The binder, a nanobody, covered a patch of a bacterial SRPBCC domain-containing protein where loops rich in phenylalanine, proline and glycine met a strand methionine and the face of a helix.

Target: MGNSSSTFEVRVTREFPVPVDSAYAAWTTPELLMQWWGPLGFTCPVANLDVRVGGVSLVAMRAPAQFGGGDMFNTWTYTLVDPPNRLEFEMRFTDANGEAISPADVGIPAGVPDTVPHVVTFASVGEGGSRLSVTEYGYTVEEARDGSQAGLDQCLDKLATLLGDGSTAAVDTRR

Starting binder: QVQLQESGGGLVQAGGSLRLSCAASGNISIDDDMGWYRQAPGKEREFVAAILISIITNYADSVKGRFTISRDNAKNTVYLQMNSLKPEDTAVYYCASGDLKYWGQGTQVTVSS

Computed backbone of the complex, before any changes:
Amino acid sequence: MGNSSSTFEVRVTREFPVPVDSAYAAWTTPELLMQWWGPLGFTCPVANLDVRVGGVSLVAMRAPAQFGGGDMFNTWTYTLVDPPNRLEFEMRFTDANGEAISPADVGIPAGVPDTVPHVVTFASVGEGGSRLSVTEYGYTVEEARDGSQAGLDQCLDKLATLLGDGSTAAVDTRR
Amino acid sequence: QVQLQESGGGLVQAGGSLRLSCAASGNISIDDDMGWYRQAPGKEREFVAAILISIITNYADSVKGRFTISRDNAKNTVYLQMNSLKPEDTAVYYCASGDLKYWGQGTQVTVSS
């Protein structure tokens, strides 16, 4: 018997070869966020950011043609902004105008809450590197949590490419 | 050897329903991105529905509200429930991996008026 009164958390931690300020900027600069937000194959055509306590950002991810196209909008309402180390915000599913919609009406499965609290932390590690941790709260079904974590992992893989492919930050062989 | 196999097609009257199945075998897992596509004679293959690893689903406008994609990871199978079928839904239906690298052989759906 599953634990029906509990919630499940997404927890993902990644390290990047860039300073904390650069990792933080990737979450708070529209031109940067637009390069990595969205799971594999998606693009991010809208990032209207208002990164301050009580501010509301509008973010969209666009499905590629093989997945039918179309834009999916979220608002992020910030509850804590502590540059360059911490962001807390509540994510909601919305239409293009930022008006709340039911997750079920846009193909988001049961167990994903209407409002998803996020905690994003950034810490210095090693010589010029950073550690990013993302925690999401409120999933009531384990499969919904697992899928949301997989989607976030895909987003963060794209972020790793963006931050790791910087010519001044990386000494890696490519391809 | 076939690694994606569709089944469940057939002849049905307009307004009827069918459920298509896509069974994966070998090294293919349906817990990644998967999609359904269809091709009518003389037309290009078109997107029908997708289910992603992130559990997001999406549908072509022409089938939204009538078709439902789902999966059963224990059976390594993706489904397409097709309701309120119309003659214009007549096509060969294919399942495919999200990268479009692996395709099934297709199953014919024919909707008579």
């Amino acid at each position: 018997m599953g634990n029906s009164s509990s919630t499940f958390e997404v927890r993902v931690t990644r390290e990047f070869p860039v300073p904390v300020d650069s990792a933080y900027a990737a979450w708070t600069t529209p031109e940067l966020l637009m390069q990595w937000w969205g799971p594999l194959g998606f693009t991010c055509p809208v990032a209207n950011l208002d990164v301050r306590v009580g501010g509301v950002s509008l973010v969209a991810m666009r499905a590629p043609a093989q997945f039918g196209g179309g834009d999916m909008f979220n608002t992020w309402t910030y509850t804590l902004v502590d540059p360059p180390n911490r962001l807390e915000f509540e994510m909601r599913f919305t239409d293009a105008n930022g008006e709340a919609i039911s997750p079920a009406d846009v193909g988001i499965p049961a167990g994903v809450p209407d409002t998803v609290p996020h905690v994003v932390t950034f810490a210095s590690v090693g010589e010029g590197g950073s550690r990013l941790s993302v925690t999401e709260y409120g999933y009531t079904v384990e499969e919904a949590r697992d899928g949301s974590q997989a989607g976030l992992d895909q987003c963060l893989d794209k972020l790793a490419t963006l931050l790791g492919d910087g010519s001044t930050a990386a000494v890696d062989t490519r391809r | 050897q076939v690694q994606l196999q569709e089944s469940g097609g057939g002849l049905v009257q307009a307004g009827g329903s069918l459920r298509l199945s896509c069974a994966a075998s070998g090294n293919i897992s349906i817990d990644d991105d998967m999609g359904w596509y269809r091709q009518a004679p003389g037309k290009e293959r078109e997107f029908v529905a997708a289910i992603l690893i992130s559990i997001i689903t999406n549908y072509a406008d022409s089938v939204k509200g009538r078709f439902t994609i789902s999966r059963d990871n224990a059976k390594n199978t993706v489904y397409l429930q097709m309701n309120s079928l119309k003659p214009e839904d007549t096509a060969v239906y294919y399942c495919a991996s999200g990268d479009l690298k692996y395709w099934g052989q297709g199953t014919q759906v024919t909707v008579s008026s």

At the outset, binder Asp33, Phe47, Ala50 and Leu52 gathered around target Phe67, while binder Tyr37 and Asn58 hydrogen-bonded to that loop's backbone. Numbering is sequential along each chain, not an antibody scheme. Every structure was modelled and every binding outcome predicted from it, with nothing measured. Each design was made from the best so far, the parent.

## Design 1

In p.Ala50Gly + p.Ile55Glu + p.Asn58Tyr + p.Leu100Met, Ile55 had touched target Pro109, Ala144 and Gly147, and the others the Phe67 loop. Predicted affinity worsened sharply. No reliable pose emerged, leaving the cause open.

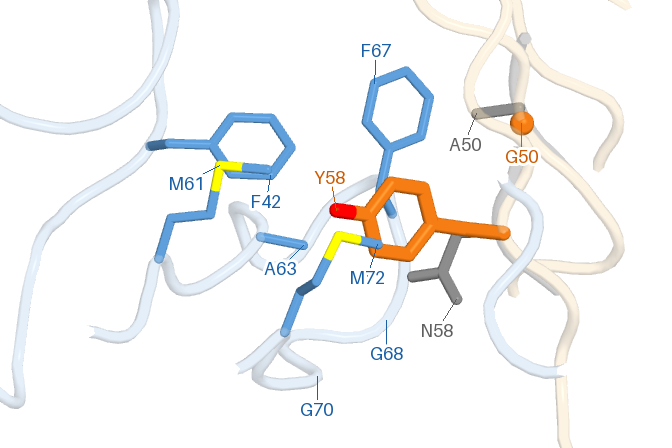
Swaps p.Asn58Tyr + p.Ala50Gly near target Phe67 and Met72, with old side chains gray, new ones orange and target residues blue. Only one of the repeated predictions is pictured each time, with dashes for its possible hydrogen bonds; the text counts only contacts that most of the models share.

## Design 2

Before p.Leu52Lys + p.Ile53Tyr + p.Asn58Ser + p.Leu100Phe, Leu52 lay against target Phe42 and Phe67, Ile53 against Ala150, and the others along the Phe67 loop. What the variant did to predicted binding was reduce it greatly. The binder could not be placed confidently, though a lysine beside two aromatic rings was plausibly costly.

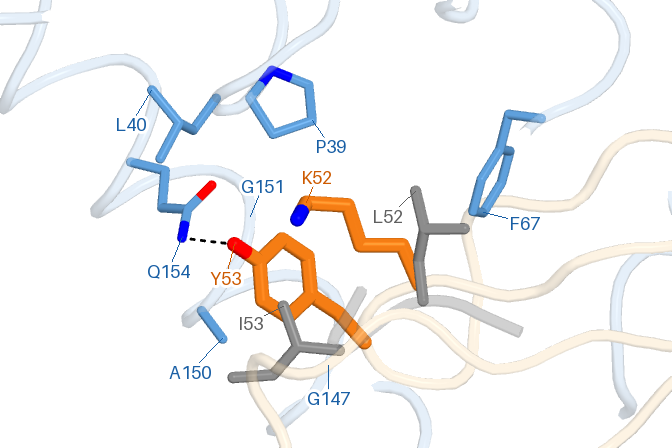
Swaps p.Ile53Tyr + p.Leu52Lys near target Pro39, Phe67 and Ala150.

## Design 3

The swap p.Asp33Asn changed a CDR1 residue resting on target Phe67. Its predicted effect on binding was favorable, and this became the parent. Asn33 kept the contact, while binder Ile53 left target Ala150. A neutral amide was probably easier to bury against the ring than a carboxylate of similar size.

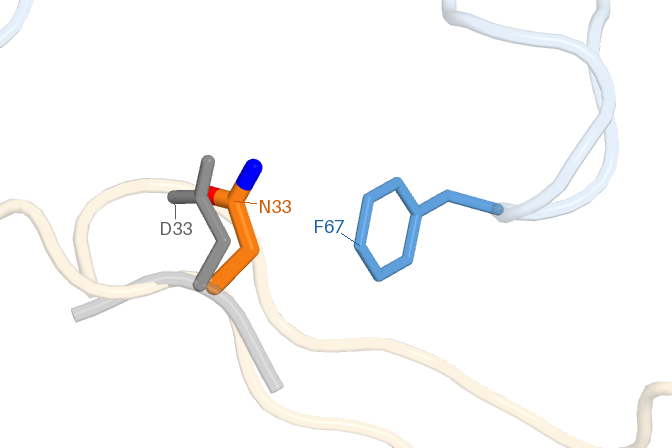
Swap p.Asp33Asn beside target Phe67.

## Design 4

With p.Asn58Tyr, a ring replaced the amide bonded to the backbone of target Phe67 and Gly69. This binder was predicted to underperform the parent badly. Tyr58 touched target Ala63 and Gly70 but made neither bond, and binder Ile56, Asp99 and Leu100 lost contacts too. The amide had apparently anchored the loop.

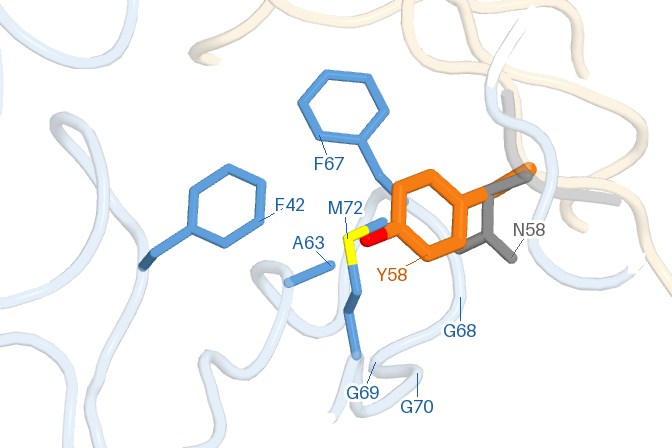
Swap p.Asn58Tyr among target Ala63, Phe67, Gly69 and Gly70.

## Design 5

In p.Asn33Leu + p.Leu52Phe + p.Ile53Tyr + p.Leu100Thr, Ile53 had touched target Pro39, and the others shared Phe67. With these included, the binder was expected to fall far below the parent. Yet those contacts survived, and Tyr53 reached the target helix, hydrogen-bonding to Gln154. The contacts did not explain the loss.

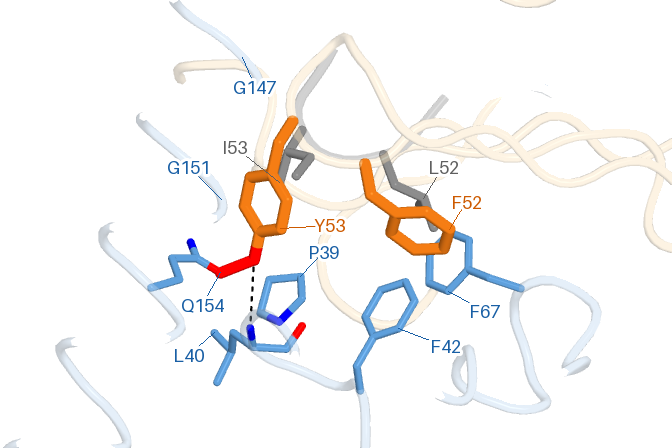
Swaps p.Ile53Tyr + p.Leu52Phe near target Pro39, Phe42 and Gln154.

## Design 6

Next came p.Ser54Phe + p.Ile55Gly + p.Ile56Tyr + p.Gly98Asn. Ile55 had touched target Pro109 and the helix, Ile56 target Met72, and the others nothing consistently. Carrying these, the binder was predicted to bind better than the parent, and replaced it. Phe54 settled among target Pro39, Phe42, Met61 and Met72, and Tyr56 added target Val106, Gly107 and Ile108. Gly55 only grazed the surface, and Asn98 found no steady partner. Extra hydrophobic burial likely helped, though no swap was isolated.

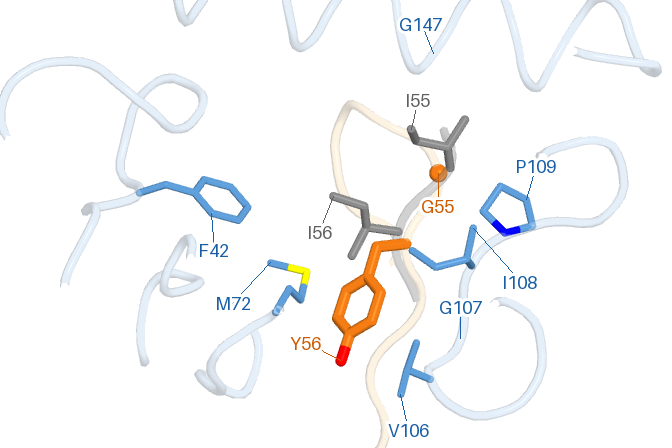
Swaps p.Ile56Tyr + p.Ile55Gly near target Met72, Ile108 and Pro109.

## Design 7

Before p.Asn33Phe + p.Ile53Met, Asn33 met target Phe67, and Ile53 met target Pro39, Ala150 and Gln154. Computed affinity dropped steeply. Phe33 still touched Phe67, but Met53 kept only Pro39. Lost helix packing or excess bulk at binder position 33 could have been responsible.

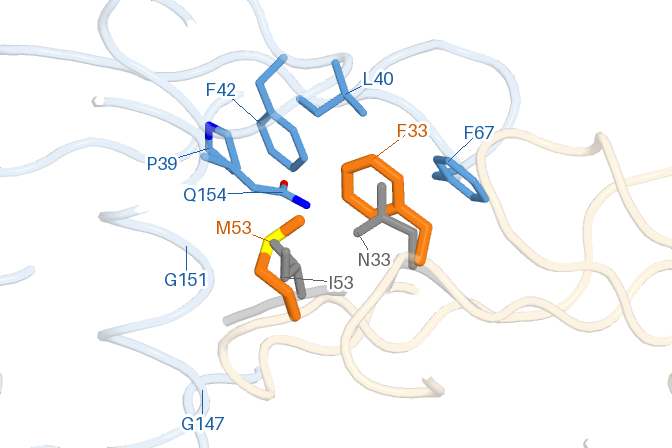
Swaps p.Ile53Met + p.Asn33Phe near target Pro39, Phe67 and Gln154.

## Design 8

In p.Met34Tyr + p.Ala50Tyr + p.Phe54His + p.Tyr56Lys, the first two residues had bordered target Phe67, and the last two covered the patch around target Met72. The variant reduced predicted binding severely. Its pose was uncertain, but crowding the ring and putting polar groups on a greasy patch were both plausible causes.

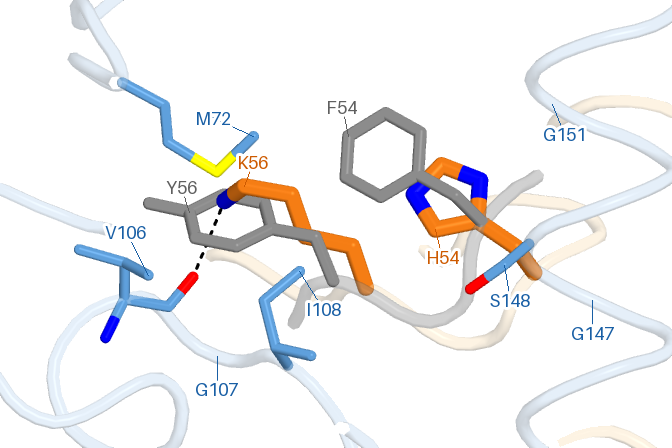
Swaps p.Tyr56Lys + p.Phe54His near target Met72 and Ile108.

## Design 9

Ahead of p.Leu52Asn + p.Gly55Ala + p.Asp99Ser + p.Leu100Gly, both leucines touched target Phe67, Gly55 skimmed target Gly107 and Pro109, and Asp99 hydrogen-bonded to target Gln66. The modelled effect was strongly unfavorable. No dependable complex formed, perhaps because Phe67 lost nonpolar cover.

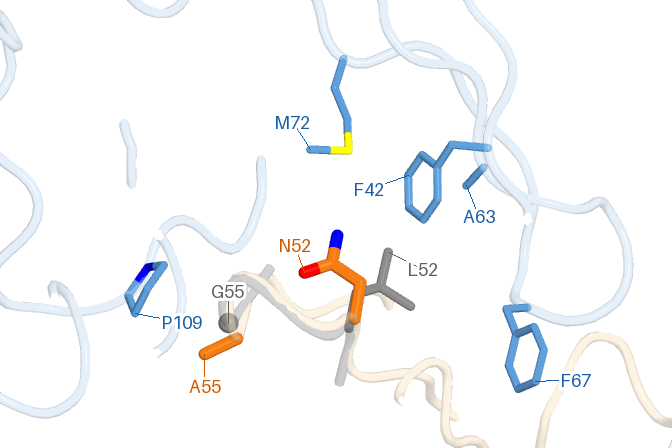
Swaps p.Leu52Asn + p.Gly55Ala near target Phe42, Phe67 and Pro109.

## Design 10

The swap p.Ile30Pro altered a CDR1 residue with no lasting target contact. This binder roughly matched the parent in predicted binding and was not kept. Pro30 also stayed clear of the target, so there was presumably little to gain or lose.

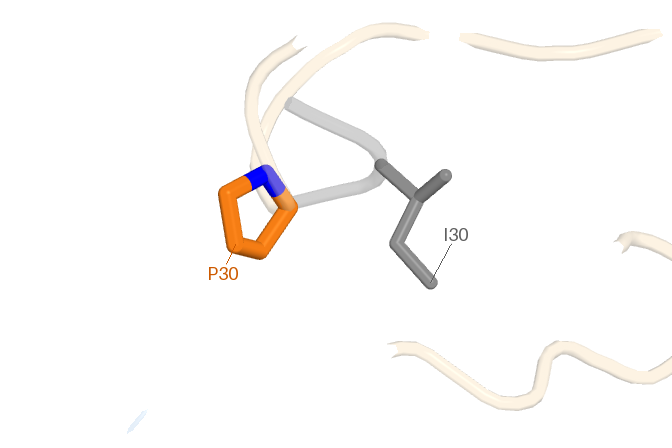
Swap p.Ile30Pro, with no target residue close enough to draw.

## Design 11

In p.Gly35Trp + p.Phe54Ser + p.Asp99Ser + p.Leu100His, Phe54 had occupied the target's Met72 patch, Gly35 had brushed target Phe67, and the CDR3 pair held target Gln66. As long as these were included, the binder was expected to trail the parent by far. Its placement was unresolved, with removal of the Phe54 ring one of several suspects.

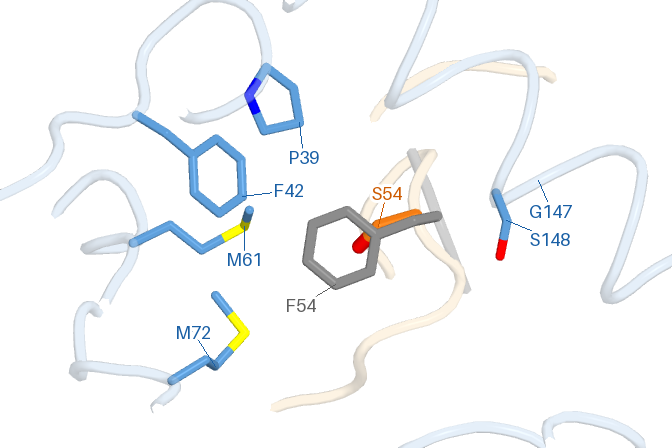
Swap p.Phe54Ser, laid onto the parent's pose, near target Phe42, Met61 and Met72.

## Design 12

Neither residue changed by p.Ile30Pro + p.Asp31Ala had a steady target partner. Carrying both swaps, the binder was predicted to bind better, and became the parent. Both new residues met target Ala150, and Pro30 also Gly147. Binder Phe54 traded target Pro39 and Phe42 for Phe93 and Ile108, binder Ile53 picked up Phe42, and binder Thr57 lost its backbone bond to target Gly107.

Since proline alone had changed little, p.Asp31Ala seemed decisive, by itself or with the proline. Shedding the charge may have let CDR1 approach the helix.

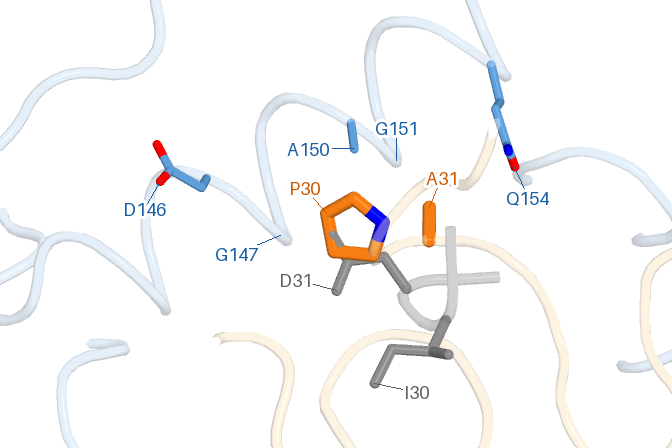
Swaps p.Asp31Ala + p.Ile30Pro near target Gly147 and Ala150, with the old binder laid onto the new pose.

## Design 13

Before p.Pro30Tyr + p.Met34Val + p.Tyr56Trp + p.Asn58Tyr, Pro30 sat on the target helix and Tyr56 on the Met72 patch, while Met34 grazed the Phe67 loop and Asn58 bonded to it. Predicted affinity worsened. Trp56 spread widely and bonded to the backbone of target Val106, but Asn58's bonds vanished, as did one from binder Asp32 to target Gln154. The added packing apparently could not compensate.

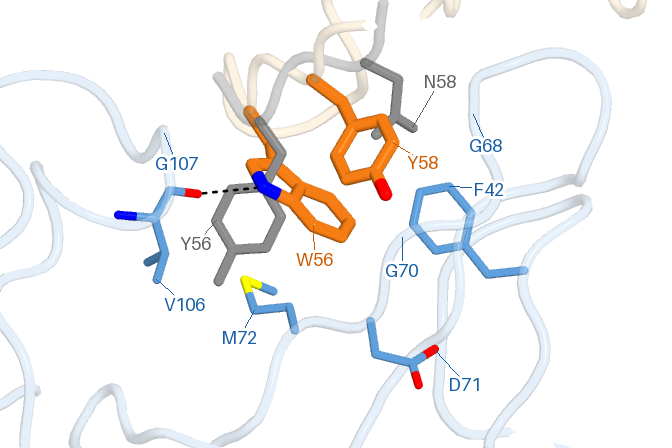
Swaps p.Tyr56Trp + p.Asn58Tyr near target Gly68, Met72 and Val106.

## Design 14

In p.Ser29Asn + p.Leu52Ile + p.Tyr56Ile + p.Thr57Lys, Leu52 had touched target Phe42, Phe67 and Met72, Tyr56 target Met72, Val106 and Ile108, and the others little or nothing. What this variant did to predicted binding was improve it, making it the parent. Ile52 kept only Phe42, and Ile56 gave up Val106. Binder Asn98 gained target Leu40, and binder Asp72 no longer sat close to target Glu143. Eased repulsion may have helped, since packing did not obviously improve.

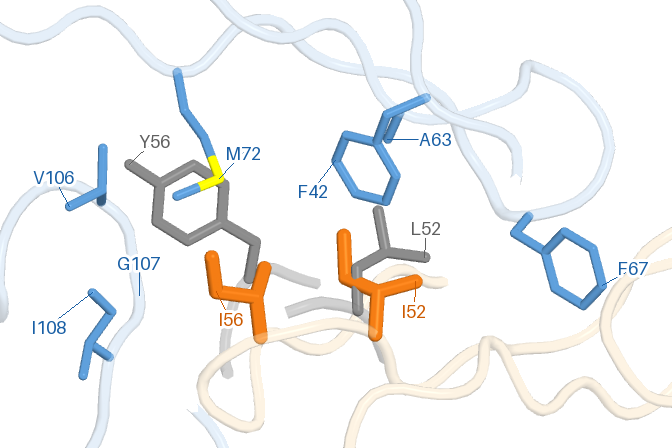
Swaps p.Tyr56Ile + p.Leu52Ile near target Phe42, Met72 and Ile108.

## Design 15

Going into p.Asn33Arg + p.Ile52Val + p.Ile56Phe + p.Asn58Tyr, the asparagines bonded to the target backbone at Leu40 and Phe67, and the isoleucines covered target Phe42, Met72 and Ile108. The computed effect was heavily unfavorable. No convincing pose remained, possibly because both anchoring amides were gone.

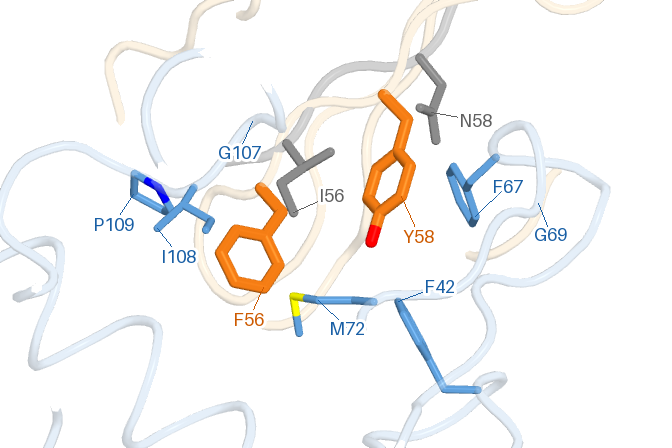
Swaps p.Ile56Phe + p.Asn58Tyr near target Phe67, Met72 and Ile108.

## Design 16

The swap p.Asp32Glu lengthened the side chain hydrogen-bonded to target Gln154. This binder was predicted to underperform the parent by a wide margin. Glu32 hardly met Gln154, binder Asn33 and Asn98 lost target Leu40, and binder Phe54 lost target Ile108. With charge unchanged, the extra methylene probably upset the fit.

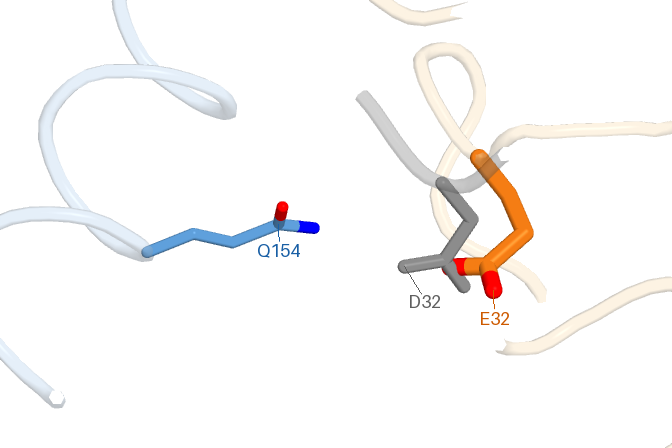
Swap p.Asp32Glu beside target Gln154.

## Design 17

In p.Ala31Phe + p.Asn33Leu + p.Gly35Tyr + p.Ile52Val, Ala31 had touched target Ala150, Asn33 target Leu40 and Phe67, and Ile52 target Phe42, while Gly35 skirted Phe67. With these included, the binder was expected to lag far behind the parent. Its position was indeterminate, though two rings replacing tiny residues may have crowded the interface.

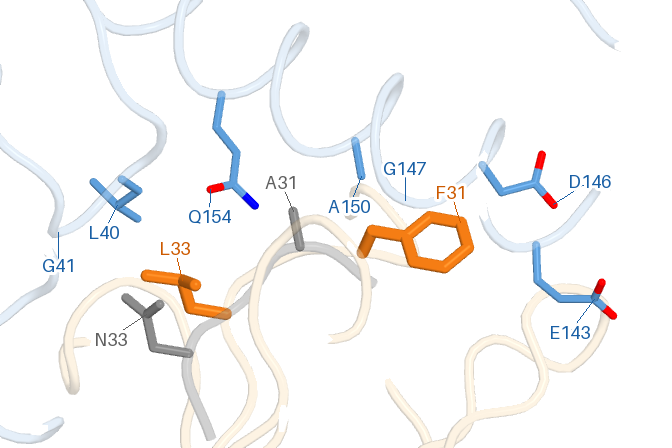
Swaps p.Ala31Phe + p.Asn33Leu near target Leu40 and Ala150.

## What the predictions favored

Design 14 was the best overall, with a confidently modelled interface and far better predicted binding than the start. It carried p.Ser29Asn + p.Ile30Pro + p.Asp31Ala + p.Asp33Asn + p.Leu52Ile + p.Ser54Phe + p.Ile55Gly + p.Thr57Lys + p.Gly98Asn.

Final binder: QVQLQESGGGLVQAGGSLRLSCAASGNINPADNMGWYRQAPGKEREFVAAIIIFGIKNYADSVKGRFTISRDNAKNTVYLQMNSLKPEDTAVYYCASNDLKYWGQGTQVTVSS

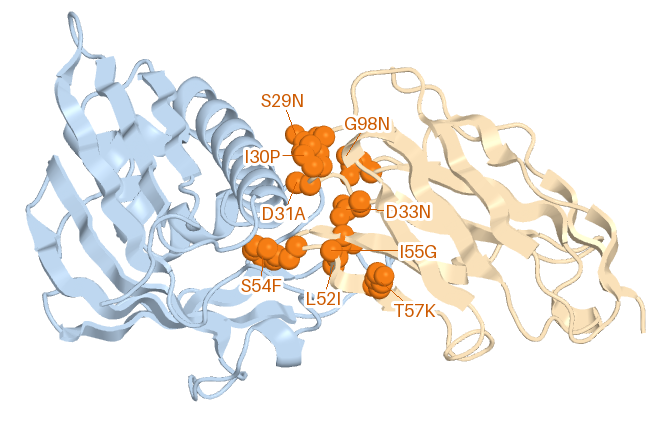
The final complex, target pale blue and binder pale orange, with side chains that differ from the start as orange spheres.

The predictions favored a hydrophobic CDR2, with binder Ile52, Ile53, Phe54 and Ile56 covering target Pro39, Phe42, Met72, Phe93 and Ile108. Binder Phe47, Ala50 and Leu100 surrounded target Phe67, binder Tyr37 bonded to that loop, and compact residues at binder positions 30 and 31 lay against the helix.

Single swaps gave the firmest evidence, favoring short polar side chains on the binder: Asp32 for target Gln154, neutral Asn33 beside target Phe67, and Asn58 for the loop backbone. The predictions argued against lengthening Asp32 or putting tyrosine at 58. More tentatively, because those swaps came in groups, they disfavored bulky residues at 33, 35 and 50 and polar ones at 52, 54 and 56.